# Substitutions in an antibody against a YCII-related protein

Our target is a YCII-related domain-containing protein from an unclassified Thermomonas.

Target sequence: MRHLVLVLRRPGFDAGLLPAHAAFLDGLRERGVLETSGGFTDGSGGAYLLRSIAGVEEARRIAAADPLAVHGASDIVVHEWKTH

Starting antibody Fv, numbered sequentially along each chain: VH: QVQLVQSGAEVKKPGASVKVSCKASGYTDDFFIVHWVRQAPGQGLEWMGTIFHFNGLTNYAQKFQGRVSMTRDTSTSTVYMELSSLRYEDTAVYYCARWEPKPPGKNVIRYSRSKLYWGQGTLVTVSS VL: QSVLTQPASVSGSPGQSITISCTGTSSDVVYLNYVSWYQQHPGKAPKLMIYEASKRPSGVSSRFSGSKSGNTASLTISGLQAEDEADYYCFSPTTGDKYVFGGGTKLTVL

In silico complex, binder last:
Amino acid sequence: MRHLVLVLRRPGFDAGLLPAHAAFLDGLRERGVLETSGGFTDGSGGAYLLRSIAGVEEARRIAAADPLAVHGASDIVVHEWKTH
Amino acid sequence: QVQLVQSGAEVKKPGASVKVSCKASGYTDDFFIVHWVRQAPGQGLEWMGTIFHFNGLTNYAQKFQGRVSMTRDTSTSTVYMELSSLRYEDTAVYYCARWEPKPPGKNVIRYSRSKLYWGQGTLVTVSS
Amino acid sequence: QSVLTQPASVSGSPGQSITISCTGTSSDVVYLNYVSWYQQHPGKAPKLMIYEASKRPSGVSSRFSGSKSGNTASLTISGLQAEDEADYYCFSPTTGDKYVFGGGTKLTVL
């Protein structure tokens, strides 16, 4: 079971927030819950993949603290994902 | 509609600490963010820090780093701001102000900055 | 002190337009795309007038408008009325997941 977090830029996105977002992801990596992350090549946003999360509500709580969510710079979409 | 009710006015001596509470009434998500803001008499608004109610994560203004502590009680929807080593210049009205995330649809999270709720303010007076 | 600079005071006559500026020290320190503006009457809590630089919350008069150019955000009040006499603050997120208020501007309606 994995949790996919999509981070979709809103109009007027300020790229100056990207260092804050990167620090947030580093904190997840230090906790051992970040499997991978990356930006979309068209600049429309990015995604990160969470592991070892108990459920979608916990994944939403994690994603709600992302600076890109907090400042209203991106819409955050969270999915619980059954892997094969 | 959320209402924020703060604890009552306090008088403290220099060197003491004060702890101000801010309790939400009415149900809301647990993802809300609380700012603490103060205003000394005749002065402007000053941001002190932020607490995420959900996880207790805090960010403090550098000026208050080491003197301010923000905490929450998830069972009562209450956040607290504690300011230590009080000085005369800490005399101010202290406000809590709250942003709520409102997911616009299923599985979507967005903080709506158009919805900000203020507490009534708490006067803290530091005098001998 | 504040990394957001506002004029200490501005004045105008009823029916005129005025603009209050809010200038950041650097665009890589303050995120003015997300600036908000607050109105405060004496003895009252602040009221949100503009968010995300140029958006009005519901219930705020269209006489209030916001804009941003470079490192400067602006609040414009058209058709000044006596009740517009108040203190006005800009408020912006900054680097390090922090926030800052401008020093405030006293608007007098003469």

Every structure and binding effect here is a prediction, and nothing is measured.

## Heavy Asn107 to Lys, heavy Arg110 to Val, light Tyr99 to Trp

We begin with the starting antibody as our template, the best design so far. Heavy Asn107 hydrogen-bonds to target Arg60 and Val78, heavy Arg110 forms a salt bridge with target Asp75, and light Tyr99 hydrogen-bonds to target His71.

Against the template, this variant loses heavily on predicted affinity. No reliable pose emerges, and we cannot single out one substitution.

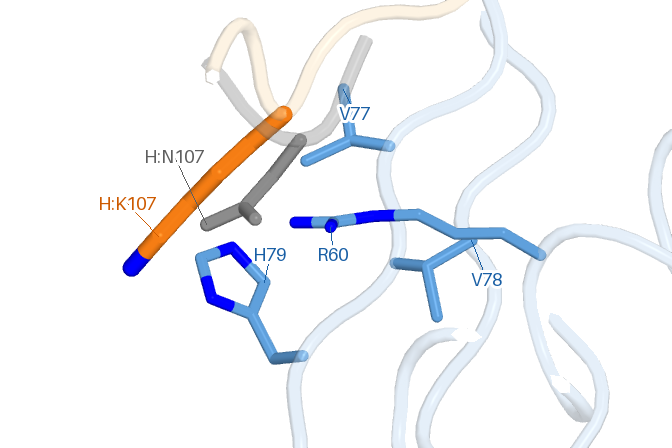
Heavy Asn107 (gray) to Lys (orange), with target Arg60 and Val78 (blue). Here and below, any dashes link polar atoms that lie close in one sampled model; a bond that most other predictions lack is treated as absent in the text.

## Heavy Phe52 to Tyr

Heavy Phe52 rests against target Ala65 and Val70. Modelled binding strength with tyrosine seems lower than for the template. The pose is uncertain, but a hydroxyl may be costly in these nonpolar surroundings.

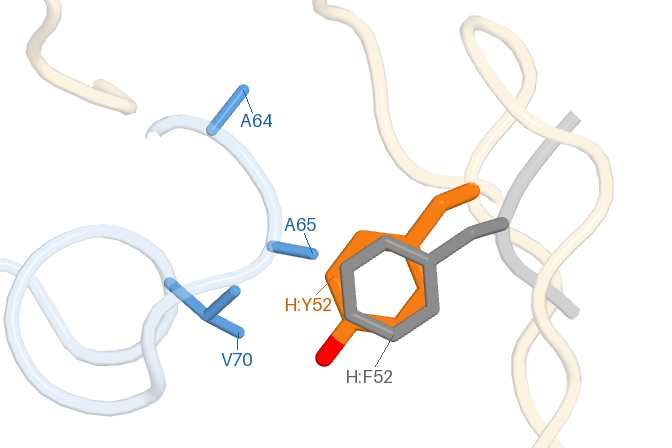
Heavy Phe52 to Tyr, with target Ala65 and Val70.

## Light Val30 to Arg

Light Val30 has no consistent partner on the target. With arginine, predicted recognition is far poorer. The antibody cannot be placed reliably, and the contacts offer no explanation.

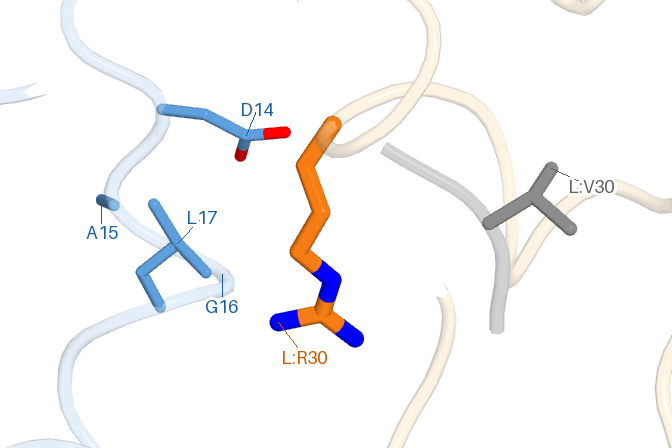
Light Val30 to Arg, laid onto the earlier pose, with target Asp14 through Leu17.

## Heavy Tyr111 to Val

Heavy Tyr111 covers target Ala64, Ala69 and Val70 and hydrogen-bonds to the Ala64 backbone. Relative to the template, valine greatly weakens the predicted association. No clear pose remains, perhaps because this arrangement needs the ring as an anchor.

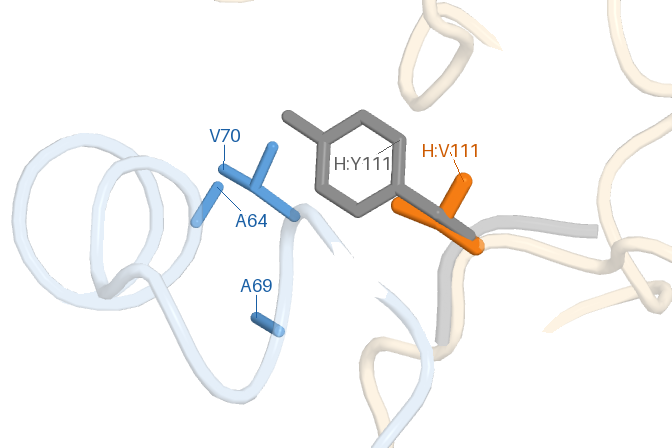
Heavy Tyr111 to Val, with target Ala64, Ala69 and Val70.

## Heavy Phe54 to Asn

Heavy Phe54 lies against target Arg61. Expected affinity after the substitution is reduced. The new contacts are unresolved, though a small amide probably offers less packing surface than a ring.

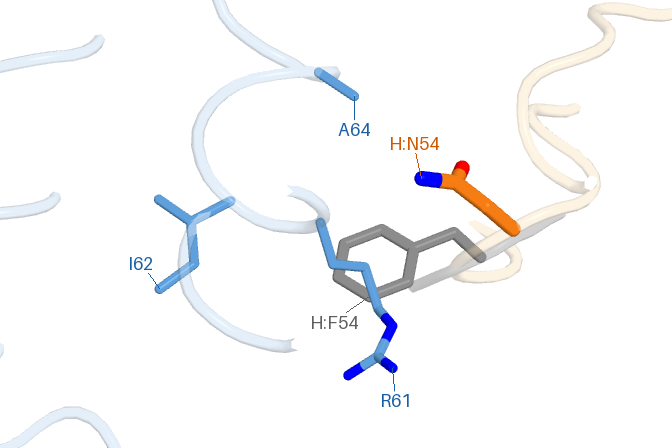
Heavy Phe54 to Asn, with target Arg61.

## Heavy Leu57 to Tyr, light Val30 to Arg, light Tyr34 to Arg

Of these residues, only light Tyr34 steadily touches the target, at Asp14, Leu17 and Ala73. For this variant, computed association is strongly favored over the template, and we carry all three substitutions forward.

Notice that the pose shifts. Heavy Tyr57 lies on target Pro19, Ala20 and Ala23, whose small side chains plausibly leave room for a ring. Light Arg30 and Arg34 hydrogen-bond to the target backbone at Gly12 and Val70, respectively. Heavy Asp29 takes over the salt bridge to target Arg61, while heavy Asp30 switches to target Arg31. Credit belongs to the combination, especially since light Arg30 alone fares badly.

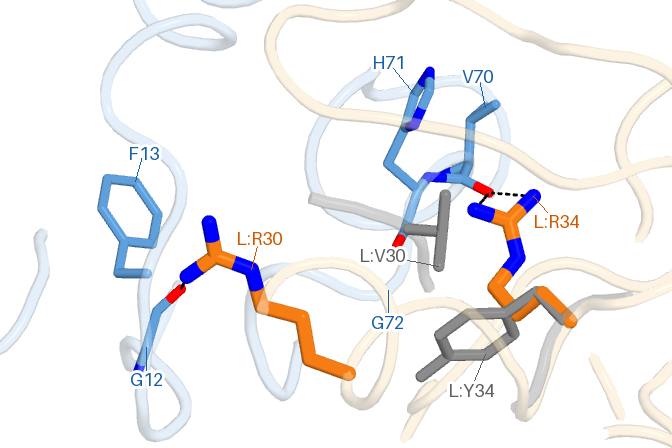
Light Tyr34 to Arg and Val30 to Arg, with the old binder laid onto the new pose, beside target Gly12, Val70 and His71.

## Heavy Tyr111 to Val

In our new template, heavy Tyr111 touches target Gly72. This time the valine variant roughly ties on predicted affinity, and we keep tyrosine.

Valine meets target Ala69 and Val70 and forms a backbone hydrogen bond with Ala69. That may offset losses elsewhere, including the bond from heavy Ser112 to target Ala64.

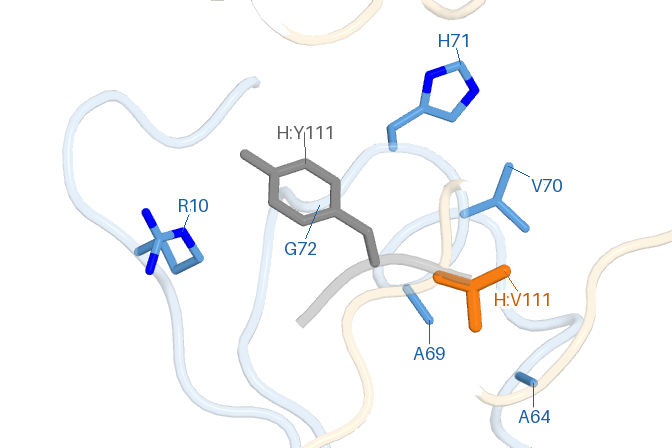
Heavy Tyr111 to Val, with target Ala69, Val70 and Gly72.

## Heavy Tyr57 to Lys, Pro103 to Lys and Tyr111 to Phe

Heavy Tyr57 covers the patch around target Ala20, heavy Pro103 meets target Arg60, Arg61 and Ala64, and heavy Tyr111 touches target Gly72.

Predicted binding strength seems far lower than for the template. Without a dependable pose, we can only suspect lost ring packing and repulsion between lysine and the target arginines.

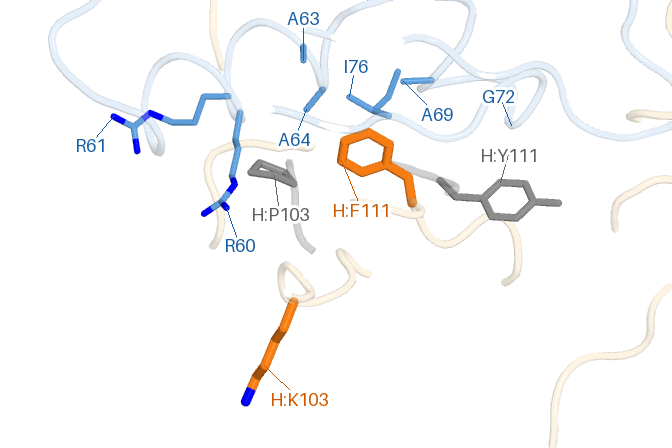
Heavy Tyr111 to Phe and Pro103 to Lys, with target Arg60, Arg61 and Gly72.

## Heavy Phe54 to Asp

Heavy Phe54 now nestles among target Phe24, Gly27, Leu28 and Arg31. With aspartate, modelled recognition is much poorer. The placement is unclear, but a short, charged side chain probably suits this largely hydrophobic patch poorly, despite the nearby arginine.

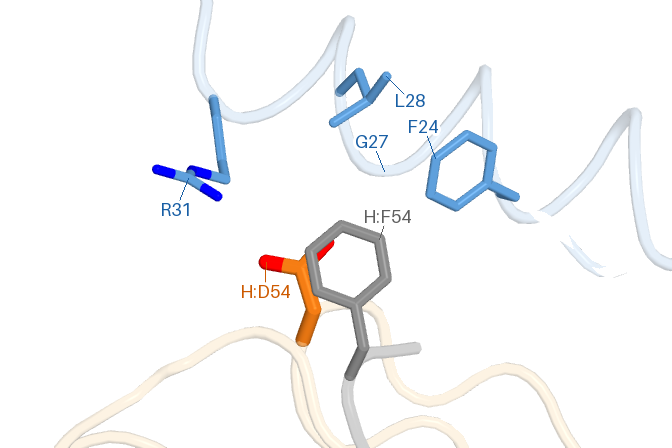
Heavy Phe54 to Asp, with target Phe24, Leu28 and Arg31.

## Heavy Pro103 to Arg, Pro104 to Arg and Tyr111 to Phe

Heavy Pro103 sits against target Arg60, Arg61 and Ala64, heavy Pro104 grazes target Arg60, and heavy Tyr111 meets target Gly72.

Together, the substitutions sharply weaken the computed association, leaving no trustworthy pose. Removing prolines may loosen the loop, and the added positive charges may repel the target arginines.

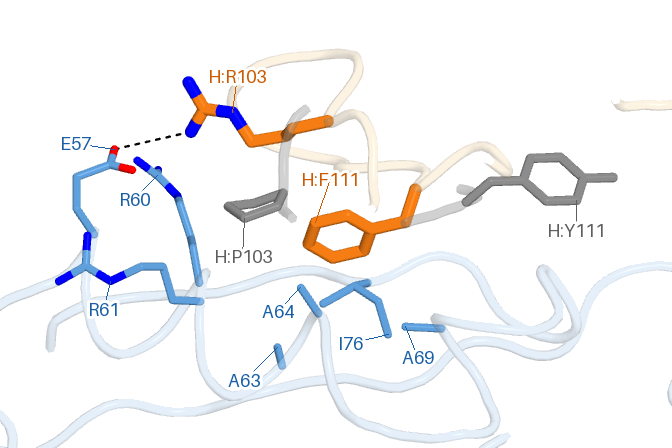
Heavy Tyr111 to Phe and Pro103 to Arg, with target Arg60, Arg61 and Ala64.

## Heavy Phe31 to Leu, Tyr57 to Val and Asn107 to Phe

Heavy Phe31 contacts target Arg61, Ile62 and Ala65, heavy Tyr57 lies over target Ala20, and heavy Asn107 pairs backbones with target Val78.

Expected affinity after these substitutions is greatly reduced. The geometry is unresolved, and the loss of two rings from the target's helices is one possible cause.

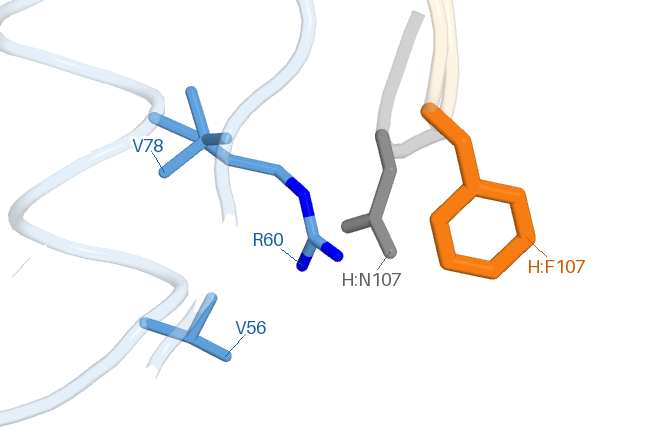
Heavy Asn107 to Phe, with target Val56, Arg60 and Val78.

## Heavy Ile33 to Tyr, heavy Pro101 to Phe, light Gly96 to Val

Heavy Ile33 and Pro101 both touch target Val70, while the light Gly96 backbone hydrogen-bonds to target Asp14.

For this variant, predicted association is strongly disfavored relative to the template. No convincing pose appears. Each substitution adds bulk, so crowding is plausible.

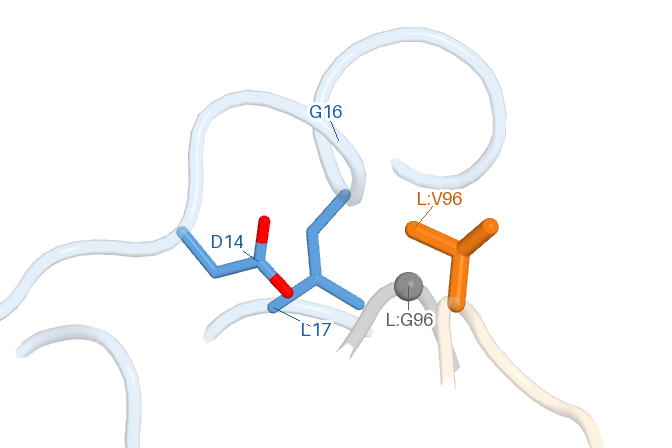
Light Gly96 to Val, with target Asp14, Gly16 and Leu17.

## Light Arg30 to Tyr

Light Arg30 hydrogen-bonds to the backbone of target Gly12. Against the template, the tyrosine variant loses on modelled affinity.

The ring settles against target Pro11 and Gly12, but the hydrogen bond disappears, as do bonds from light Arg34 and heavy Ser112 to the target backbone. The added packing apparently cannot compensate.

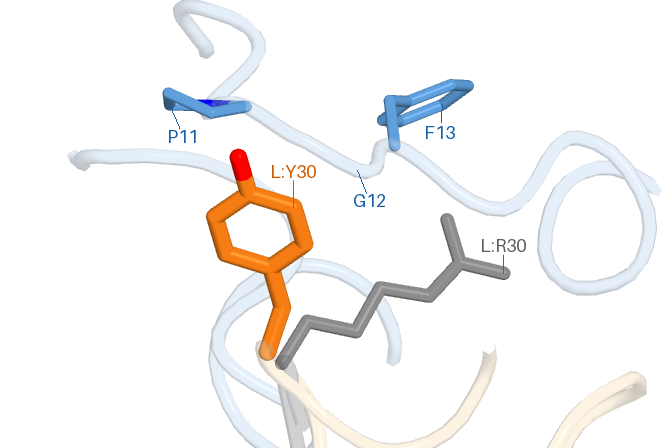
Light Arg30 to Tyr, with target Pro11 and Gly12.

## Heavy Phe52 to Tyr

Heavy Phe52 now leans on target Phe24. Predicted binding strength with tyrosine seems higher than for the template, so this variant becomes our template.

Heavy Tyr52 meets target Pro67, the heavy Phe54 backbone gains a hydrogen bond to target Arg31, and light Arg30 gains contact with target Asp14. Recall that this substitution loses in the starting antibody. The shifted pose probably accommodates the hydroxyl better.

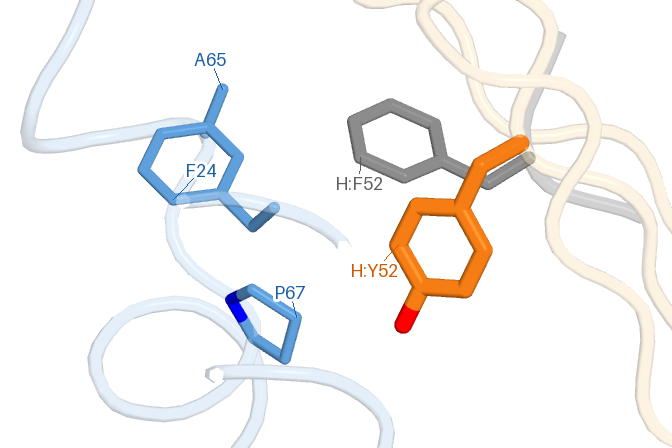
Heavy Phe52 to Tyr, with target Phe24 and Pro67.

## Heavy Tyr111 to Val

Here heavy Tyr111 hydrogen-bonds to target Arg10 and Ala69 and touches target His71 and Gly72. With valine, computed recognition is poorer.

Valine contacts target Ala64, Ala69 and Val70, but tyrosine's hydrogen bonds vanish, and heavy Ser112 loses its bonds to target Ala64 and Ala69. The value of tyrosine seems to depend on the network around it.

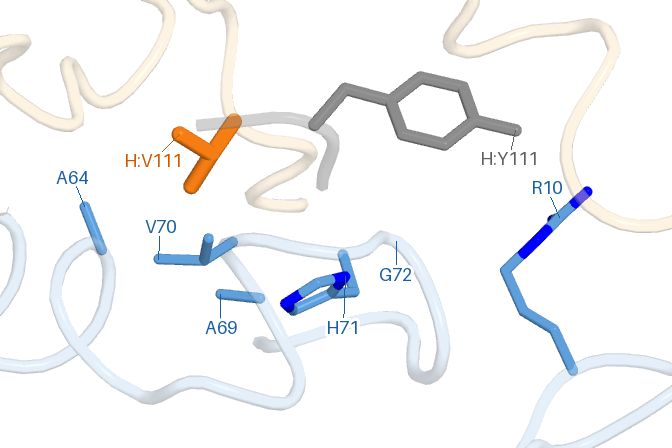
Heavy Tyr111 to Val, with target Arg10, Ala69 and Val70.

## Heavy Asn107 to Glu, Tyr111 to Val and Arg113 to Phe

Heavy Asn107 brushes target Ile76 and Val77, heavy Tyr111 bonds to target Arg10 and Ala69, and heavy Arg113 rests on target Val70.

For this variant, modelled association is disfavored relative to the template. Glutamate and phenylalanine keep their predecessors' contacts, while the hydrogen-bond losses seen with valine alone recur. Valine may therefore be enough to explain the decline.

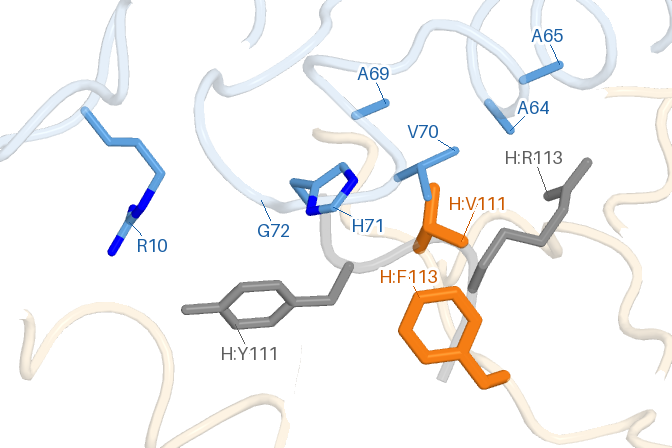
Heavy Tyr111 to Val and Arg113 to Phe, with target Arg10, Ala69 and Val70.

## What this target wants

Our overall best design carries heavy Phe52 to Tyr, heavy Leu57 to Tyr, light Val30 to Arg and light Tyr34 to Arg. It is predicted to bind far better than the starting antibody.

Final sequence: VH: QVQLVQSGAEVKKPGASVKVSCKASGYTDDFFIVHWVRQAPGQGLEWMGTIYHFNGYTNYAQKFQGRVSMTRDTSTSTVYMELSSLRYEDTAVYYCARWEPKPPGKNVIRYSRSKLYWGQGTLVTVSS VL: QSVLTQPASVSGSPGQSITISCTGTSSDVRYLNRVSWYQQHPGKAPKLMIYEASKRPSGVSSRFSGSKSGNTASLTISGLQAEDEADYYCFSPTTGDKYVFGGGTKLTVL

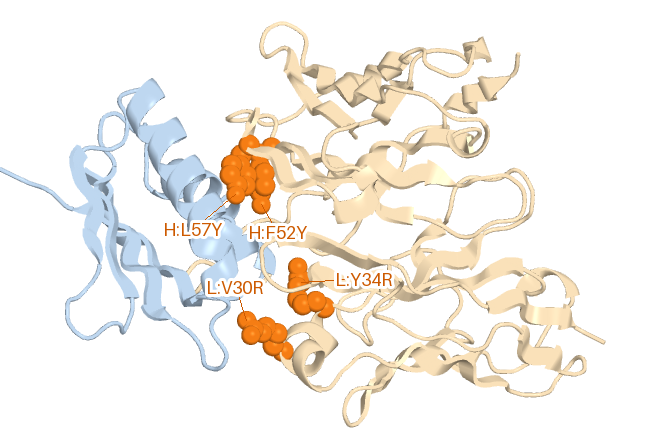
The final complex, with the target pale blue, the binder pale orange and substituted side chains as orange spheres.

The predictions favor aromatic side chains against the target's helices: phenylalanine at heavy 54, tyrosine at heavy 52 in the shifted pose and, judging only from combined substitutions, rings at heavy 31 and 57. They also favor hydrogen bonds to the target backbone from light Arg30, light Arg34 and heavy Ser112, with heavy Tyr111 apparently supporting that serine. Heavy Asp29 and Arg110 supply opposite charges for target Arg61 and Asp75.

They disfavor small polar residues at heavy 54, tyrosine at light 30 and, in most templates, valine at heavy 111. More tentatively, they discourage added positive charge near target Arg60 and Arg61, and extra bulk at heavy 33, heavy 101 and light 96. These preferences depend on context, so when the pose moves, a rejected substitution deserves another look.